# Reading a nanobody interface with a bacterial DUF2493 protein

A tryptophan on a strand of the target, a bacterial DUF2493 domain-containing protein, is the landmark of this site: the starting nanobody reaches it with its framework and all three CDR loops. Every structure and binding effect described here is predicted by computer, and none has been measured.

Target sequence: MKLAVIGSKEFQDFRLLAIEIEKENNVTKIISGAALGTDSLARRYAIQNNIPLLEFPPDYAKYGTQAKHVRDNQIVNHCDKVLAFWDGVCEGTKYTMDYAHQQKVPVRIVWVGKPRTGNKM

Starting nanobody: QVQLAESGGGLVQAGGSLRLSCAASGRTSSLLAMGWFRQAPGKERDFVAGIDLGSGDTYYADSVKGRFTITRDNYKNTLYLQMDSLKPEDTAVYYCKGLEGLGATSPLGDVWGQGTLVTVSS

Structure prediction before any mutation:
């Protein structure tokens, strides 16, 4: 099963990401967007577990302002299921979930909080 | 298609407990996920607790783990947030959120309730 792992660029919880990926059965490839946050954690997980990784960076030179949407469409078009780490408000993650729904690709949502801003406690 | 209505907010002393309810009405069989969010004055809306309705898995923000419990009553189409060991920092307007599948050609429906105020006094 080819698993797309998507989410906020601000998501930093590798342990949670690993736990949630491990709930998915027979993952043979991880698909991600080559961005910060969730995508970086997915890359780390794939490398640590020797799972093939396919990343889609946005191509701004070719697609301009549509580069992120084209990239998100590529992610969905190459996977069997989407695992989304979503804070409930990130529009980029919502776009990818919307496209997956429209393409009849299953989506499982892991609700996440926003990381602290780095200010004192 | 789905409407959400929160209730159960109010004033409570620190250390106390409160239970919030989110009643879902309309096409509730289309719901994929639900969650609680909160917004303190002058701050952004933050995630509190959520549930994936397909798997039944629950999720909590670190600030509420061990104190808050999310549950759902399948017969009443109601989401609950049990809040124990309340702190003044928990003072906020609490919002229920739902994500629904509307149709194969439509974006997922993003539904918010009106909010319920929780005030925790020291």

Numbering runs sequentially along each chain, without an antibody scheme. The tryptophan is the target's W111, and the binder's CDR3 also meets a target helix bearing K94, M97, D98 and H101. Each mutant is compared with the parent sequence, the best design so far.

## 1. T105L+L108N

What does T105L+L108N do in CDR3? It ranks far lower, and the parent sequence stays. The binder's T105 only grazes target Q102, but L108 rests against target M97 and H101 and makes backbone hydrogen bonds to K94 and D98. The mutant cannot be placed reliably. A polar amide may suit that patch poorly, though the two substitutions are not tested apart.

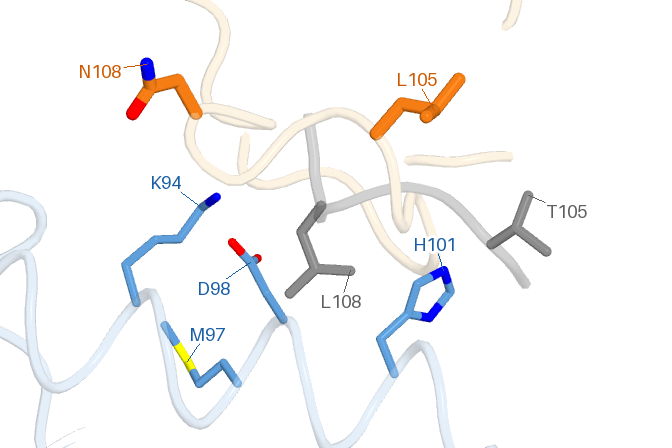
T105L+L108N overlaid on the earlier pose near target K94, M97, D98 and H101, with old side chains gray, new ones orange and target residues blue. The close-ups each come from a single predicted structure, whose polar contacts are dashed; only those that persist from model to model count as bonds in the text.

## 2. D52E+L99F

How does D52E+L99F fare? The pair is predicted to destabilize the complex greatly and is dropped. In the parent sequence, D52 of CDR2 hydrogen-bonds to the backbone of target I109, while L99 of CDR3 lies against target W86 and K94. Both replacements are larger and might crowd these sites, but no dependable pose is available to show it.

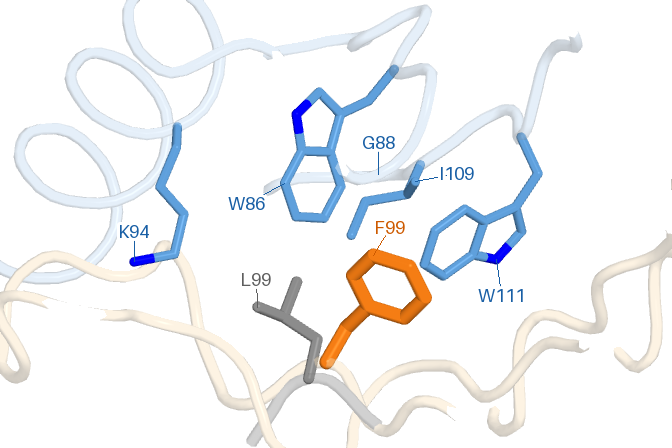
L99F overlaid on the earlier pose, with target W86, G88, K94, I109 and W111.

## 3. P107K+L108T

What follows from P107K+L108T in CDR3? The predicted damage is severe, so neither is kept. Binder P107 sits against target D98, beside L108 on the helix, and the mutant's placement is uncertain. Lysine could in principle pair with that aspartate, but losing proline's rigidity or leucine's nonpolar reach may cost more.

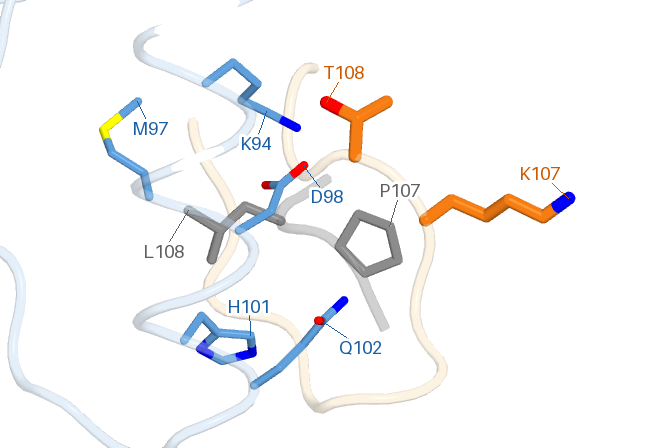
P107K+L108T overlaid on the earlier pose, with target K94, M97, D98, H101 and Q102.

## 4. L102I

Where does L102I rank? It comes out about level, and the parent sequence is retained. Leucine and isoleucine at this CDR3 position both merely brush target H101. Elsewhere, binder Y59 gains a hydrogen bond to target E20 and binder L108 meets target D98, without evident benefit.

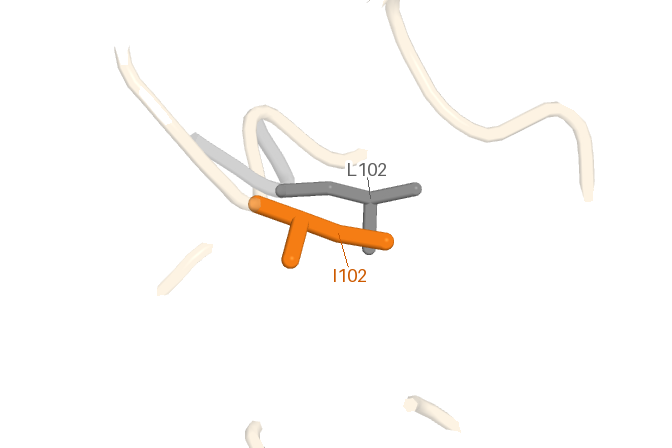
L102I, with no target residue near enough to draw.

## 5. D52N

What is the effect of D52N in CDR2? It is predicted to stabilize the complex greatly, and this mutant becomes the parent sequence. N52 keeps the hydrogen bond to the backbone of target I109 and adds one to W111. Binder Y59 also bonds to that I109 backbone, while binder D57 loses both an unfavorable approach to target E20 and a salt bridge with K23.

Asparagine is about the size of aspartate, but it is neutral and can donate hydrogen bonds as well as accept them. That probably suits a position pressed against a strand and a tryptophan.

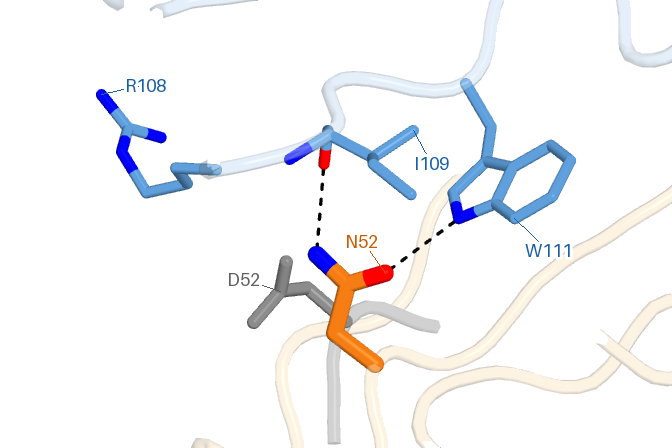
D52N beside target R108, I109 and W111.

## 6. N52I+L102S

How does the complex respond to N52I+L102S? Strong destabilization is predicted, and the pair is discarded. No trustworthy pose emerges. Isoleucine has no polar side-chain atoms to reproduce N52's bonds to target I109 and W111, making it a likelier cause than serine at binder position 102, where leucine hardly meets the target.

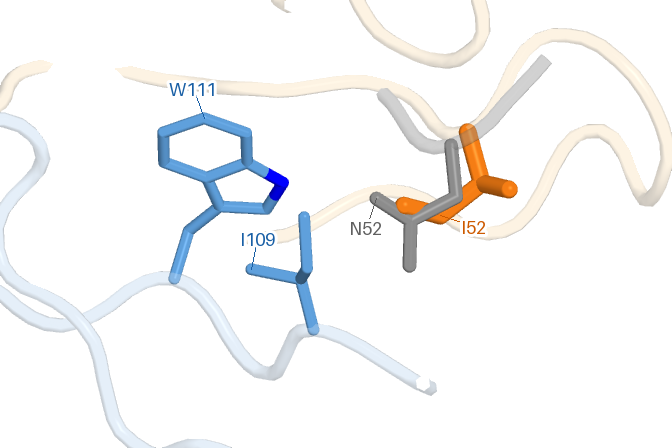
N52I overlaid on the earlier pose, with target I109 and W111.

## 7. S106D+L108R

What happens with S106D+L108R in CDR3? This mutant falls far below the parent sequence and is set aside. The binder adopts a different pose, in which D106 lacks serine's faint contact with target H101 and Q102. R108 abandons the helix contacts that leucine makes and only skims target W86 and G88. Charge may be unwelcome on this stretch of loop, although either substitution could drive the shift.

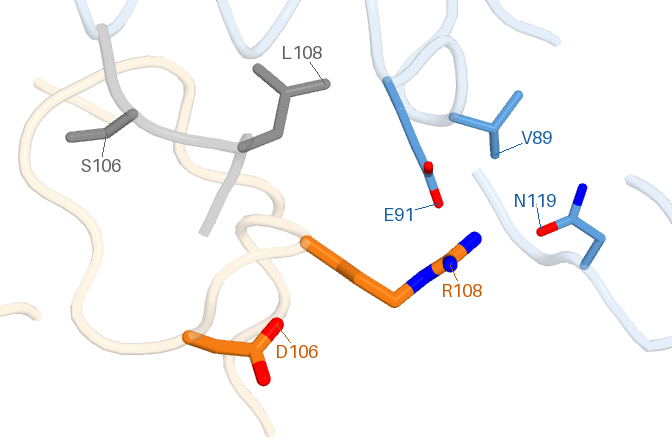
S106D+L108R with the old binder overlaid on the new pose, near target V89, E91 and N119.

## 8. A33Y+N52Q

How does A33Y+N52Q compare? It is predicted to be highly damaging and goes no further. Binder A33 in CDR1 and N52 in CDR2 both touch target W111, and the mutant has no reliable pose. Tyrosine may be too bulky there, or glutamine may carry its amide too far out to keep asparagine's bonds.

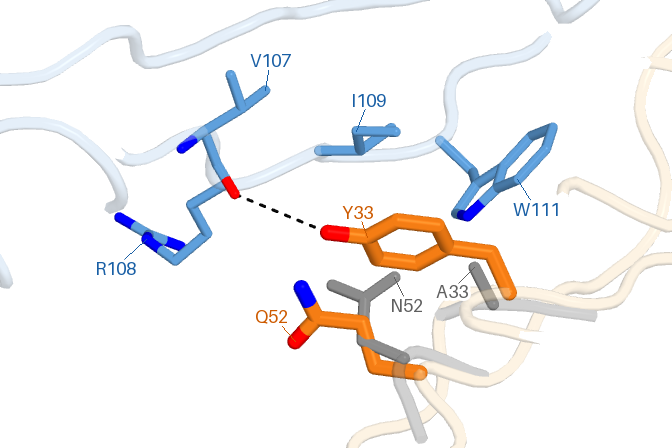
A33Y+N52Q with target V107, R108, I109 and W111.

## 9. N52D+D110S

What comes of N52D+D110S? It ranks much lower, leaving the parent sequence in place. The pair removes the amide that bonds to target I109 and W111, along with a CDR3 aspartate lying against target K94, and the new arrangement is uncertain. Mutant 5 suggests that returning to D52 explains much of the loss, but D110S may contribute.

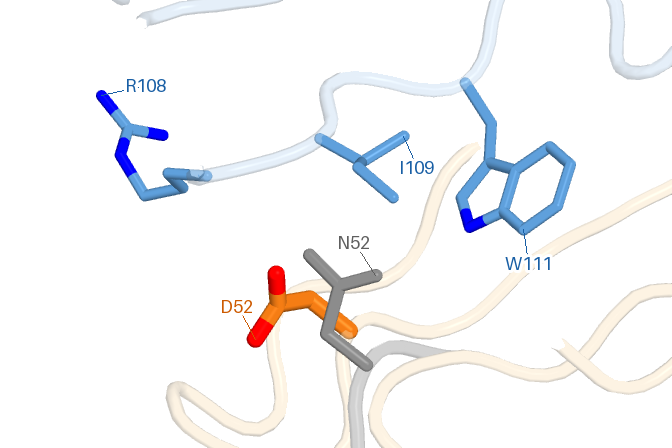
N52D with target R108, I109 and W111.

## 10. L102A

What does L102A do? It is predicted to be tolerated, with essentially no change, and is not adopted. The binder loses only a glancing contact with target H101. As with isoleucine, the result suggests that this CDR3 side chain contributes little.

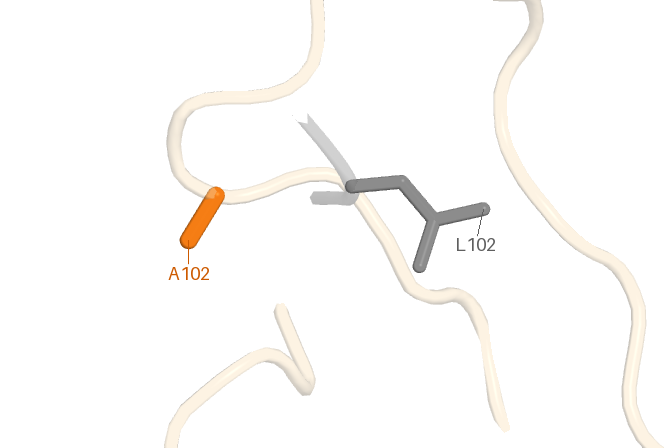
L102A with the old binder overlaid on the new pose and no target residue close enough to draw.

## 11. L102A+G109R

Where does L102A+G109R stand? It ranks higher, and both CDR3 substitutions enter the parent sequence. Neither A102 nor R109 holds a steady target contact, and nor does the glycine that R109 replaces. Binder G101 gains a backbone hydrogen bond to target H101, while binder K97 and P107 lose their packing against target W86 and D98, respectively.

Since L102A alone is neutral, G109R appears responsible, at least in this pairing. The contacts do not explain why.

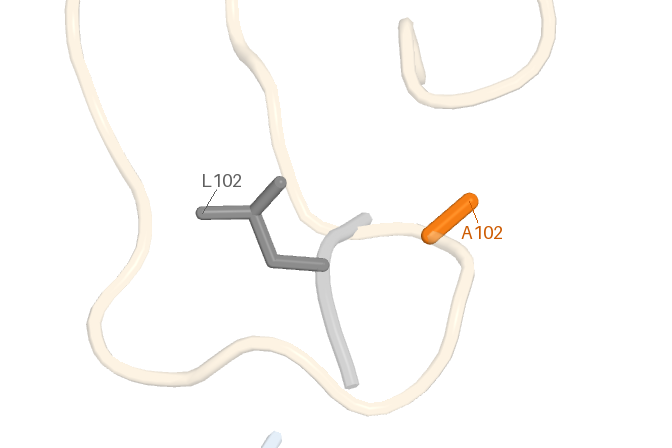
L102A, with no target residue within drawing distance.

## 12. N52V

How does N52V fare? The substitution is predicted to destabilize the complex severely and is rejected. The mutant cannot be positioned with confidence. Valine is compact, but its branched, nonpolar side chain cannot hydrogen-bond to target I109 or W111, so small size alone seems insufficient here.

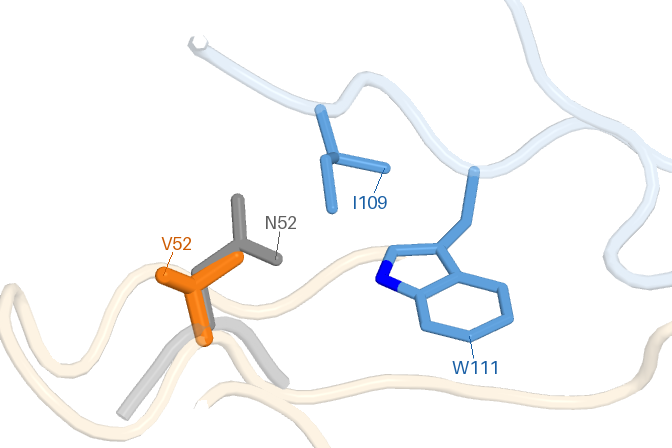
N52V beside target I109 and W111.

## 13. A33D+S106T

What results from A33D+S106T? A far lower ranking keeps both out of the parent sequence. Binder D33 still touches target W111 and adds a hydrogen bond to it, but binder N52 loses its bonds to both I109 and W111. In CDR3, position 106 just trades a light touch on target D98 for one on H101. The aspartate plausibly competes with N52, so one new bond may displace more valuable ones.

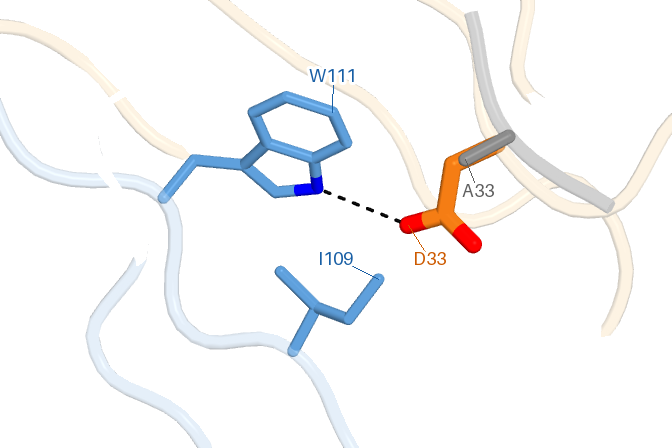
A33D beside target I109 and W111.

## 14. N52E

What is the effect of N52E? It is predicted to be very damaging, and asparagine stays. E52 leans on target R108 instead of bonding to I109 and W111. Binder Y59 loses its bond to target I109, and binder D57 returns to target E20 and K23, reversing the changes seen in mutant 5. Glutamate's length and charge probably both fit poorly.

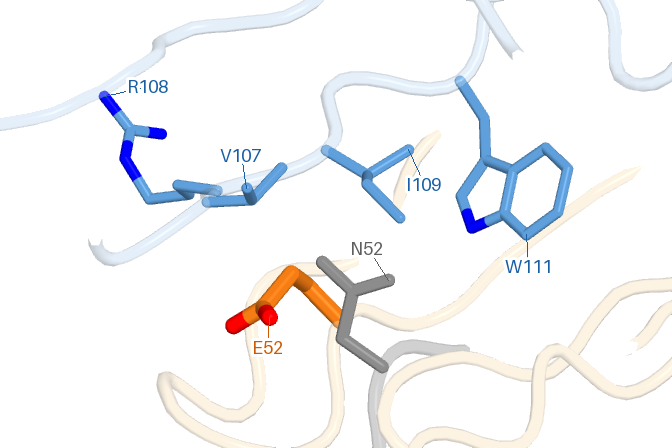
N52E with target V107, R108, I109 and W111.

## 15. G101N+L108F

How does G101N+L108F compare? The pair is predicted to be advantageous, and both CDR3 substitutions are carried forward. Binder N101 hydrogen-bonds to target H101 in place of glycine's backbone bond. F108 keeps the backbone bonds to target K94 and D98 and rests on M97 and H101, though it no longer packs against D98. Binder G103 gains a backbone bond to target H101, binder P107 regains target D98, and binder D110 leaves target K94.

An aromatic ring plausibly suits methionine and histidine, but neither substitution can be credited alone.

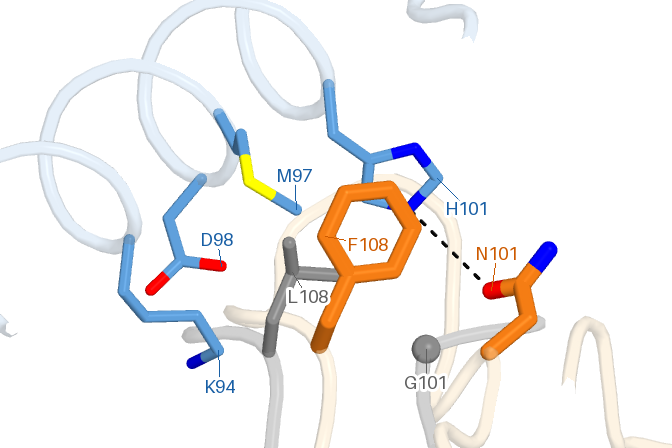
G101N+L108F with target K94, M97, D98 and H101.

## What this target wants

The best design carries D52N+G101N+L102A+L108F+G109R. It ranks far above the start, and its interface is confidently predicted.

Final sequence: QVQLAESGGGLVQAGGSLRLSCAASGRTSSLLAMGWFRQAPGKERDFVAGINLGSGDTYYADSVKGRFTITRDNYKNTLYLQMDSLKPEDTAVYYCKGLENAGATSPFRDVWGQGTLVTVSS

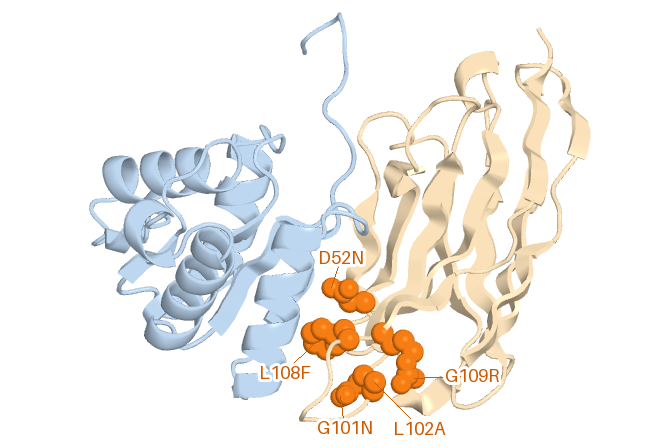
The final complex, with the target pale blue, the binder pale orange and side chains that differ from the start as orange spheres.

Around target W111, the predictions favor asparagine at binder position 52, a short, neutral amide that bonds to both the tryptophan and the I109 backbone. The binder's small A33 and aromatic F37, F47 and Y59 surround that tryptophan, while its E44 and D46 pair with target K114. Those aromatic and acidic positions are never varied, so their importance is inferred from contacts alone.

Along the target helix, the predictions favor a sizeable hydrophobic residue at binder position 108, with phenylalanine alongside N101 ranking best. Binder position 102 tolerates isoleucine or alanine, and arginine at 109 appears helpful without a steady contact.

The predictions argue against acidic, longer or nonpolar side chains at binder position 52. They also disfavor bulk or charge at 33 and polar or charged residues at 108, though those warnings rest on paired substitutions.